# A minibinder against an MmcQ-like protein

The starting design was a 71-residue helical minibinder that sat mainly against the loops of an MmcQ-like protein from the Bacteroidota/Chlorobiota group. Every structure and outcome described here was predicted, and none was measured.

Target sequence: MNIEELREFCLSLKASEESFPFDDNILVFSVKGKMFCLVNITKYEFINIKCDPEEAVELREQYAEVTPGWHMNKKHWNSVQINGKISDKLLRKWIFNSYELVVKRLPKKVQEELF

Starting binder sequence: SKNEEEIEAMLEKMSAKRLINLLRLMKMQGDPEAFRMYKELIKKVLRKRRASGSADEETEAALWDLKEFDQ

The binder's second helix lay across target Pro21, Phe22 and Met35, while binder Met10, Met14 and Tyr38 also gathered around that phenylalanine. The first and third helices reached target His71, and two acidic binder residues met target Asn73. Each mutant was made from, and compared with, the best design so far, called the baseline.

## Around target His71 and Phe22

The first mutant combined Ile7Asn and Glu33Leu. Binder Ile7, in the first helix, had rested on target His71, and Glu33, in the third, had hydrogen-bonded to target Asn73. Predicted affinity decreased sharply, and no reliable bound arrangement emerged. Either lost nonpolar packing or the lost hydrogen bond could have been responsible.

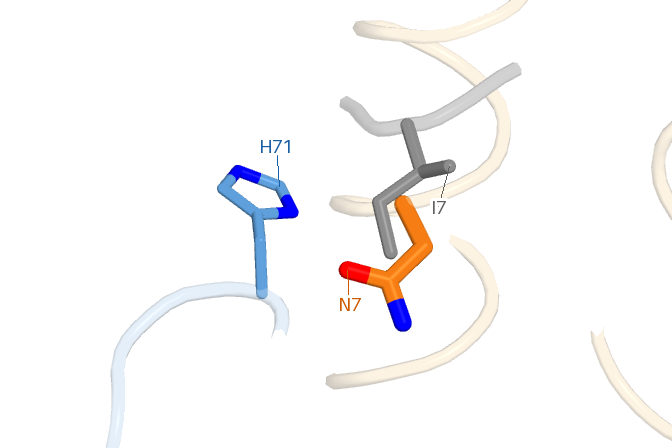
Binder Ile7Asn with target His71, showing the old side chain in gray, the new one in orange and the target in blue. Each close-up shows one of several predicted models, with close polar atoms joined by dashes; some don't hold up in repeat predictions, and the text doesn't count them.

Tyr38Pro replaced a third-helix residue that lay against target Phe22 and hydrogen-bonded to the backbone of target His71. By the model, this mutant was far less likely to bind, and its placement was uncertain. Proline lacks the aromatic ring and hydroxyl, and may also have distorted the helix.

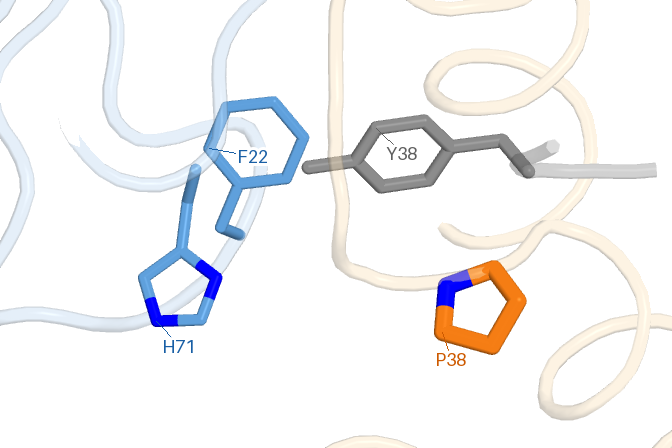
Binder Tyr38Pro with target Phe22 and His71.

In the second helix, Arg18His changed a side chain that hydrogen-bonded to the backbone of target Phe20. The substitution was predicted to weaken binding, and left no dependable model of the complex. Histidine, shorter and mostly uncharged, probably could not match arginine's reach.

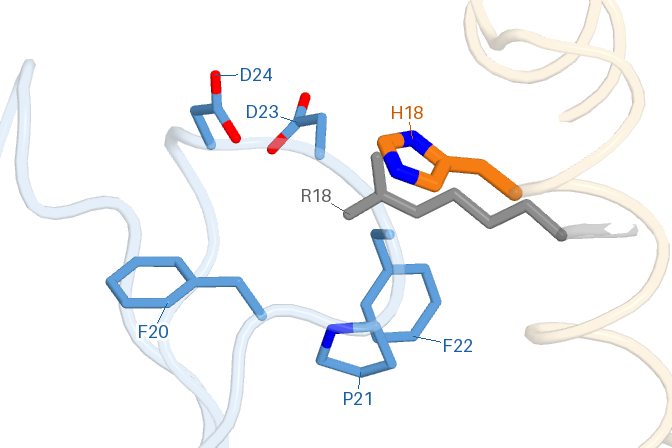
Binder Arg18His beside the target stretch from Phe20 to Asp24.

Asn3Glu and Trp64Glu came together. Binder Asn3, in the first helix, had only grazed target His71 and Lys74, while Trp64, in the fourth, had no consistent partner on the target. The result was a large predicted gain, and both substitutions entered the baseline. Glu3 formed a salt bridge with target Lys74, lay against His71 and hydrogen-bonded to its backbone. Binder Glu6 gained a hydrogen bond to that histidine, whereas binder Tyr38 lost its own. Glu64 still made no lasting contact, which suggested that Glu3 mattered more, although the pair did not separate their effects.

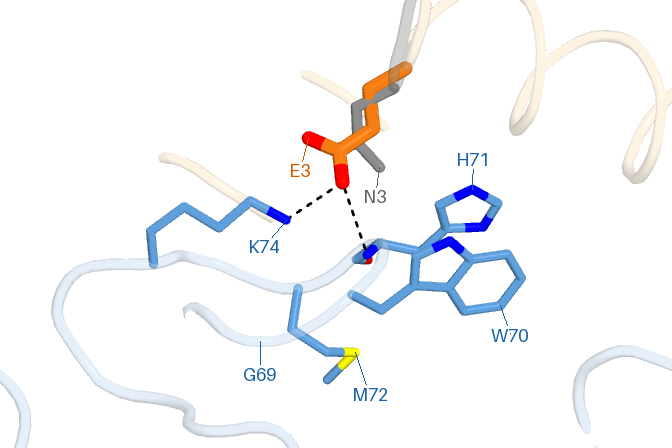
Binder Asn3Glu with target Trp70, His71 and Lys74.

## The nonpolar center and its polar rim

Leu25Lys altered a second-helix residue that sat against target Pro21 and Met35. The mutant was predicted to bind much more weakly and could not be placed with confidence. A charge against these nonpolar side chains would probably lose hydration without gaining a partner.

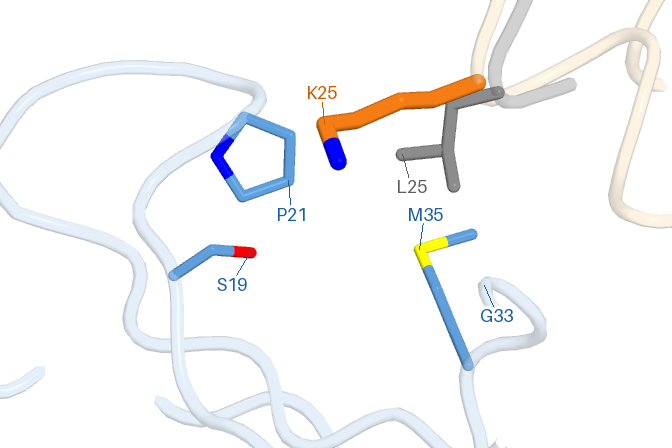
Binder Leu25Lys with target Pro21, Gly33 and Met35.

Glu3Tyr exchanged the binder glutamate that engaged target His71 and Lys74 for an aromatic residue. A large predicted loss followed. Tyrosine leaned on Lys74 without a salt bridge, and both position 3 and binder Glu6 lost their hydrogen bonds to His71. Packing alone appeared a poor replacement for charge pairing.

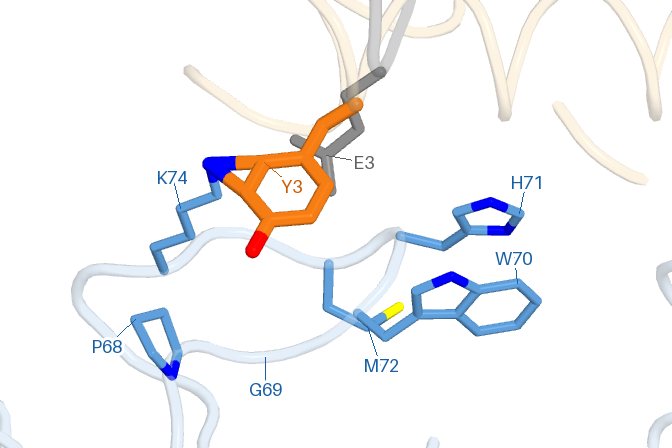
Binder Glu3Tyr with target Trp70, His71 and Lys74.

Asp31Ile and Glu33Gly changed the residues facing target Asn73. Binder Asp31, in a loop, had pressed against it and formed a hydrogen bond, while Glu33 only brushed it in this baseline. Predicted affinity fell steeply, with no trustworthy bound structure. Isoleucine could not keep the side-chain hydrogen bond, and glycine may have loosened the third helix.

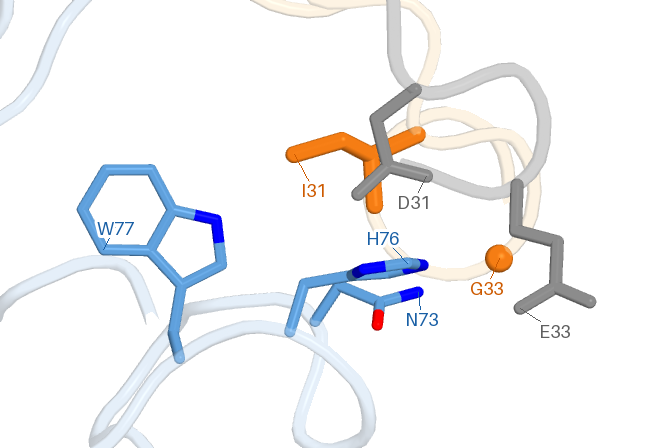
Binder Asp31Ile and Glu33Gly with target Asn73, His76 and Trp77.

Met26Thr affected a second-helix residue in marginal contact with target Phe22 and Met35. It was predicted to weaken binding greatly, and the binder's position became uncertain. Such light contacts did not explain the result; the branched threonine may have disturbed the binder's own helix or core.

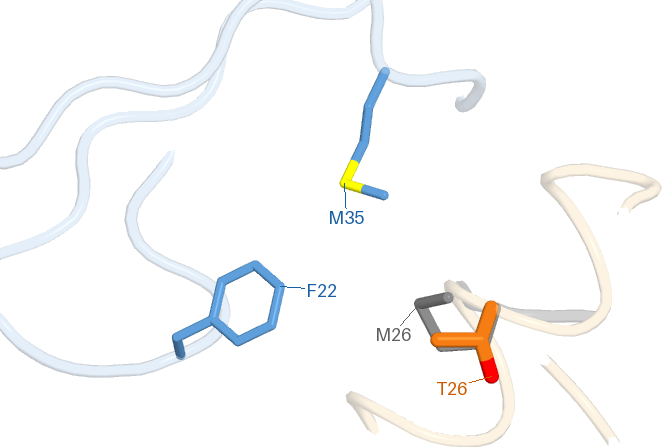
Binder Met26Thr with target Phe22 and Met35.

## Facing the target loop from Trp70 to Lys74

Glu3His replaced the binder carboxylate that paired with target Lys74 and lay beside His71. The model made this mutant far less likely to bind. His3 turned to target Trp70, packing and hydrogen-bonding there, and binder Glu6 traded its His71 hydrogen bond for contact with Trp70. Binder Met10 and Met26 also reached target Asp23 and Met72, respectively. These additions apparently did not offset the missing salt bridge and His71 contacts.

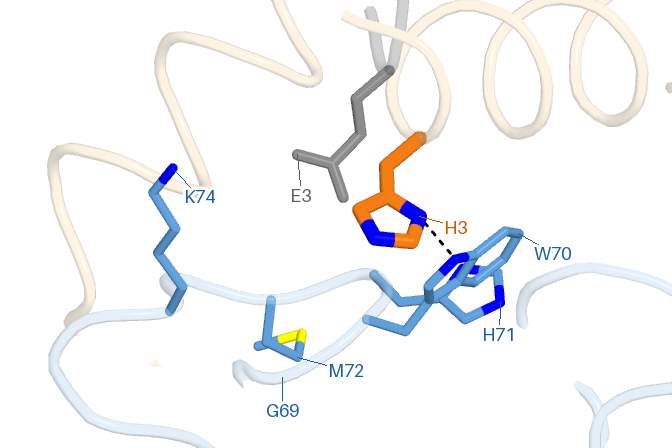
Binder Glu3His with target Trp70, His71, Met72 and Lys74.

Ile7Glu put an acid where the binder's isoleucine had rested on target His71. The predicted loss was large, and no convincing complex emerged. Although glutamate suited position 3, position 7, one helical turn away, seemed to need a nonpolar surface.

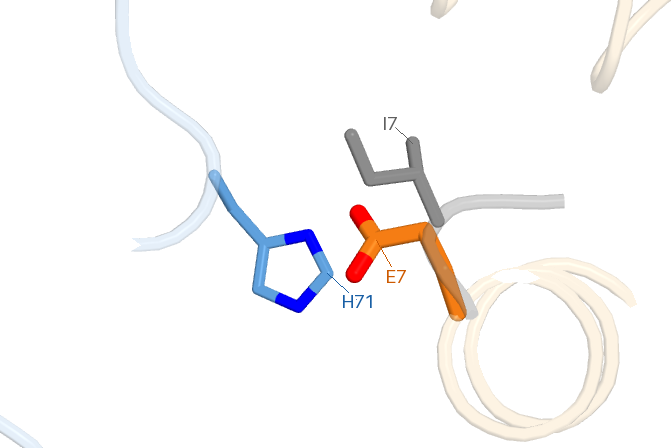
Binder Ile7Glu with target His71.

Tyr38Asn shortened a binder side chain that still lay against target Phe22. Predicted affinity decreased greatly. Asn38 hydrogen-bonded to target His71 instead. Binder Glu3, Glu6 and Ile7 picked up contacts with target Trp70, while Glu3 lost its packing against His71 and Glu6 its hydrogen bond. Removing the ring probably left Phe22 less covered and let the binder shift.

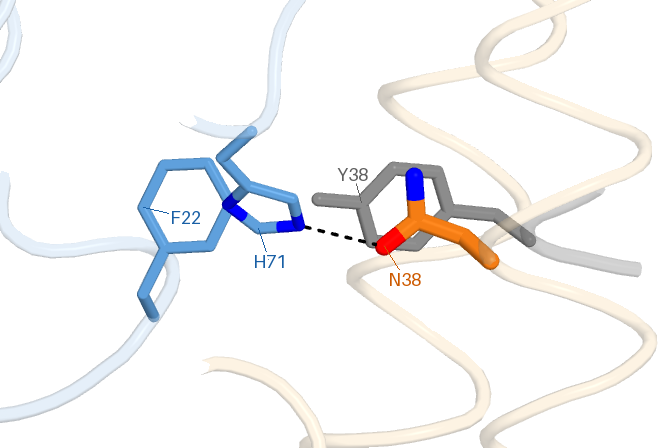
Binder Tyr38Asn with target Phe22 and His71.

## From target Pro21 and Phe22 across to His71

Leu25Phe introduced a ring where the binder's leucine met target Pro21 and Met35. This mutant was predicted to bind more tightly and became the baseline. Phe25 kept both partners and added target Phe22. Binder Glu6 now packed against target His71, binder Met10 reached target Asp23, and binder Arg18 hydrogen-bonded to the Phe22 backbone. In exchange, binder Glu3 lost its bond to the His71 backbone and binder Gln29 its packing against target Lys34. The larger nonpolar side chain probably filled this patch more completely.

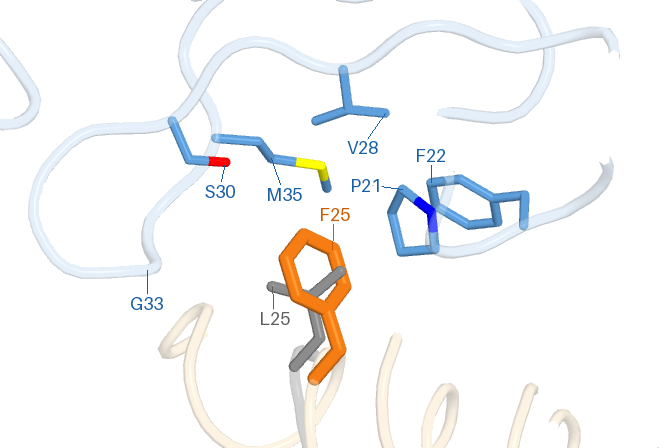
Binder Leu25Phe with target Pro21, Phe22, Val28 and Met35.

Ile7His was paired with Met14Trp. Binder Ile7 had touched target His71, and Met14, in a loop, had touched target Phe22. Together they were predicted to weaken binding severely. His7 hydrogen-bonded to His71 and Trp14 spanned target Phe22 and Asp23, but binder Arg18 lost its bond to the Phe22 backbone. Polarity at position 7 or crowding at 14 could have been the cause.

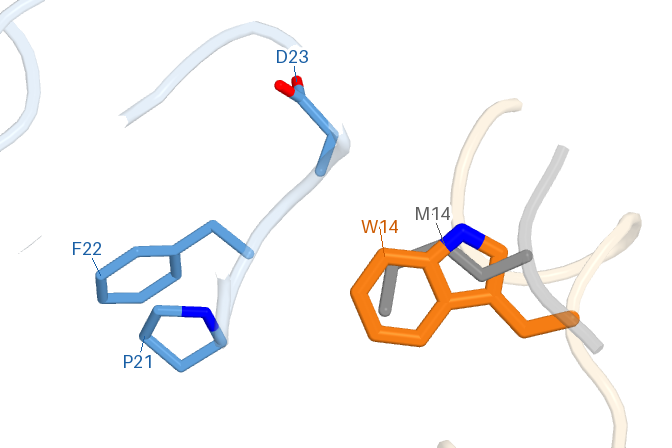
Binder Met14Trp with target Pro21, Phe22 and Asp23.

Glu3Met and Ile7Phe changed two binder residues resting on target His71, the former also paired with target Lys74. Predicted affinity decreased. Met3 only skimmed target Trp70 and His71, whereas Phe7 lay against both and against target Phe22. Binder Met37 and Tyr38 gained contacts with His71 as Glu6 lost them, and binder Leu22 left target Pro21. The broader packing may have partly compensated for the lost salt bridge.

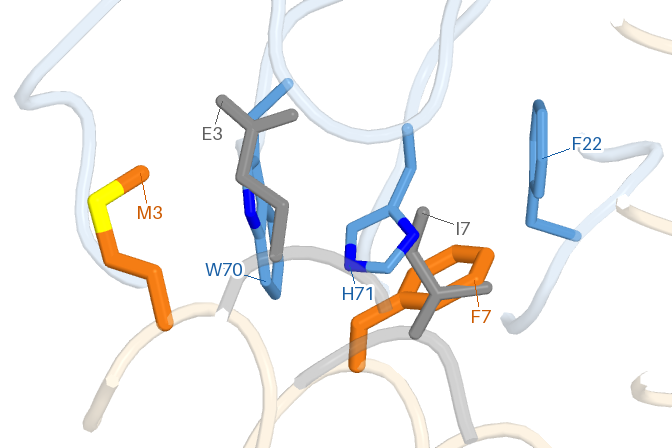
Binder Glu3Met and Ile7Phe with target Phe22, Trp70 and His71, the old binder overlaid on the new pose.

Glu6Leu came with Tyr38Met. Binder Glu6 had packed against and hydrogen-bonded to target His71, and Tyr38 had bordered target Phe22. The mutant was less likely to bind, by the model. Leu6 scarcely reached target Trp70, Met38 only grazed Phe22, and binder Glu3 moved its packing from His71 to Trp70. Neither replacement reproduced the old contacts, so both may have contributed.

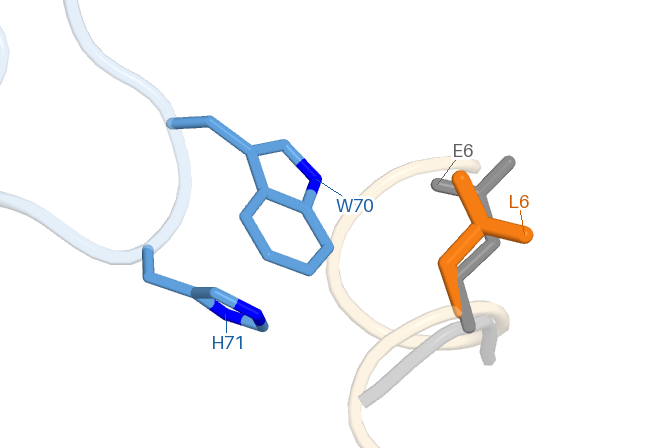
Binder Glu6Leu with target Trp70 and His71.

## The surroundings of target Phe22 and Asp23

Met10Ala trimmed a first-helix side chain lying against target Phe22 and Asp23. Predicted affinity was essentially unchanged, and the baseline kept methionine. Ala10 made no persistent contact, while binder Glu6 lost its packing against target His71 and binder Arg18 its bond to the Phe22 backbone. These contacts seemed to contribute little.

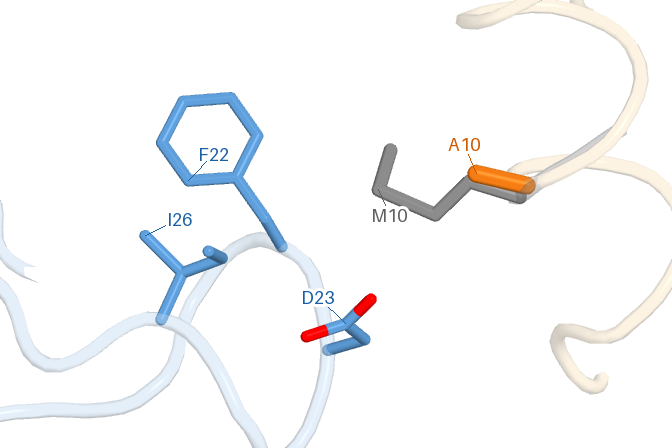
Binder Met10Ala with target Phe22, Asp23 and Ile26.

Glu3Gln and Met10Tyr altered the binder's partner for target His71 and Lys74, along with the methionine beside target Phe22 and Asp23. The pair brought a large predicted loss. Gln3 held Lys74 by a hydrogen bond alone, and Tyr10 packed against and hydrogen-bonded to Asp23. Binder Arg18 lost a salt bridge to target Asp24, and binder Leu22 no longer rested on target Pro21. Losing two salt bridges was a plausible cause, though neither substitution was tested alone.

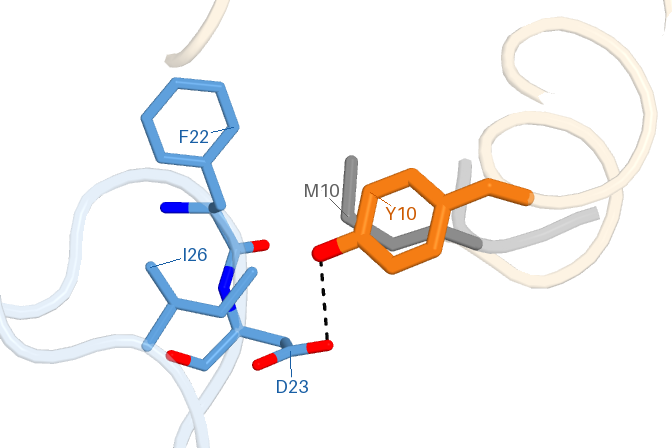
Binder Met10Tyr with target Phe22, Asp23 and Ile26.

Tyr38Leu exchanged the binder ring next to target Phe22 for an aliphatic side chain. The mutant was predicted to bind far more weakly. Leu38 found no stable target contact, binder Ile7 came away from target His71, and binder Arg18 lost its bond to the Phe22 backbone. Nonpolar character alone seemed insufficient without tyrosine's reach and flat ring.

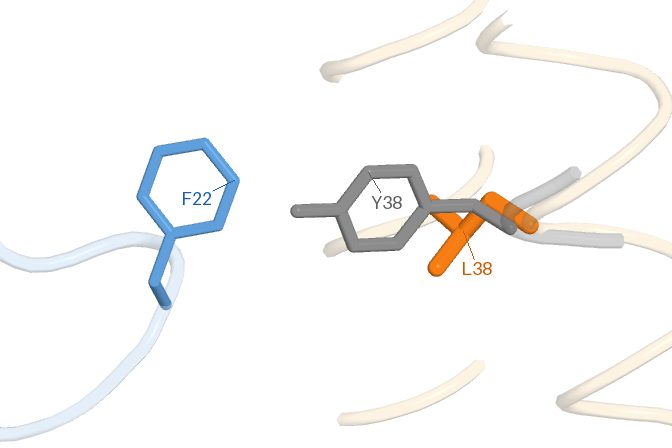
Binder Tyr38Leu with target Phe22.

Leu22Trp and Met26Ile changed the second helix, where binder Leu22 lay against target Pro21 and Phe22, and binder Met26 now also rested on Phe22. Predicted affinity dropped sharply. Trp22 kept both partners, but Ile26 only brushed target Met35. Among other rearrangements, binder Leu11 reached Phe22 and binder Glu6 lost target His71. Tryptophan's bulk may have displaced the binder, or isoleucine, branched near the backbone like threonine, may have fitted position 26 poorly.

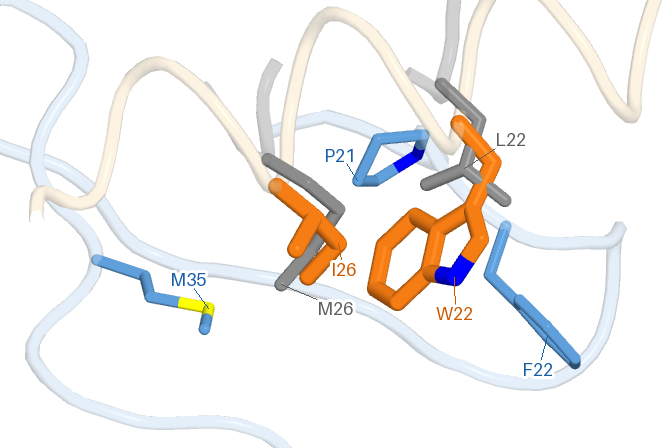
Binder Leu22Trp and Met26Ile with target Pro21, Phe22 and Met35.

## The interface as a whole

The best design carried Asn3Glu, Leu25Phe and Trp64Glu. It was predicted to bind far more tightly than the start, and its interface was modelled with confidence.

Final binder sequence: SKEEEEIEAMLEKMSAKRLINLLRFMKMQGDPEAFRMYKELIKKVLRKRRASGSADEETEAALEDLKEFDQ

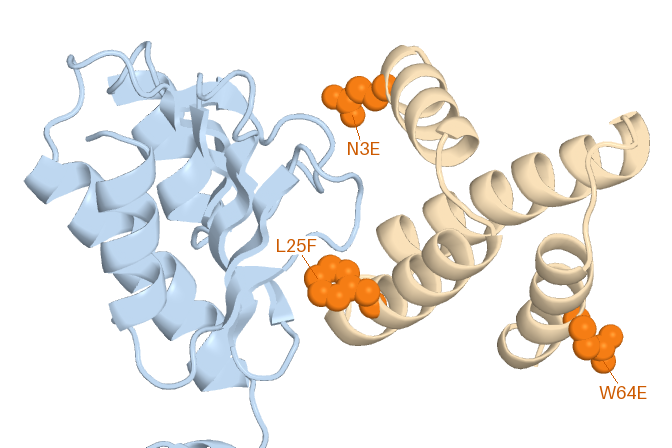
The final complex, with the target in pale blue, the binder in pale orange and the side chains that differ from the start as orange spheres.

The predictions favored a nonpolar cradle for target Pro21, Phe22 and Met35, built from binder Met14, Leu22, Phe25, Met26 and Tyr38. Aromatic rings did best at positions 25 and 38, and unbranched methionine at 26, whereas binder Met10 could shrink to alanine with little predicted effect.

At target His71 and Lys74, they favored glutamate at binder position 3 and nonpolar isoleucine at 7, accompanied by a hydrogen bond from Glu6. Polar contacts completed the rim: the long binder Arg18 reached target Asp24 and the nearby backbone, binder Gln29 bonded to the backbone of target Gly33 and Met35, and binder Asp31 met target Asn73.

On the binder, the predictions argued against lysine at 25, polar residues at 7, proline or smaller side chains at 38, branching near the backbone at 26, histidine at 18 and giving up the acid at 3. Added contacts elsewhere did not make up, in the model, for losing the salt bridge to target Lys74 or the tyrosine ring against target Phe22.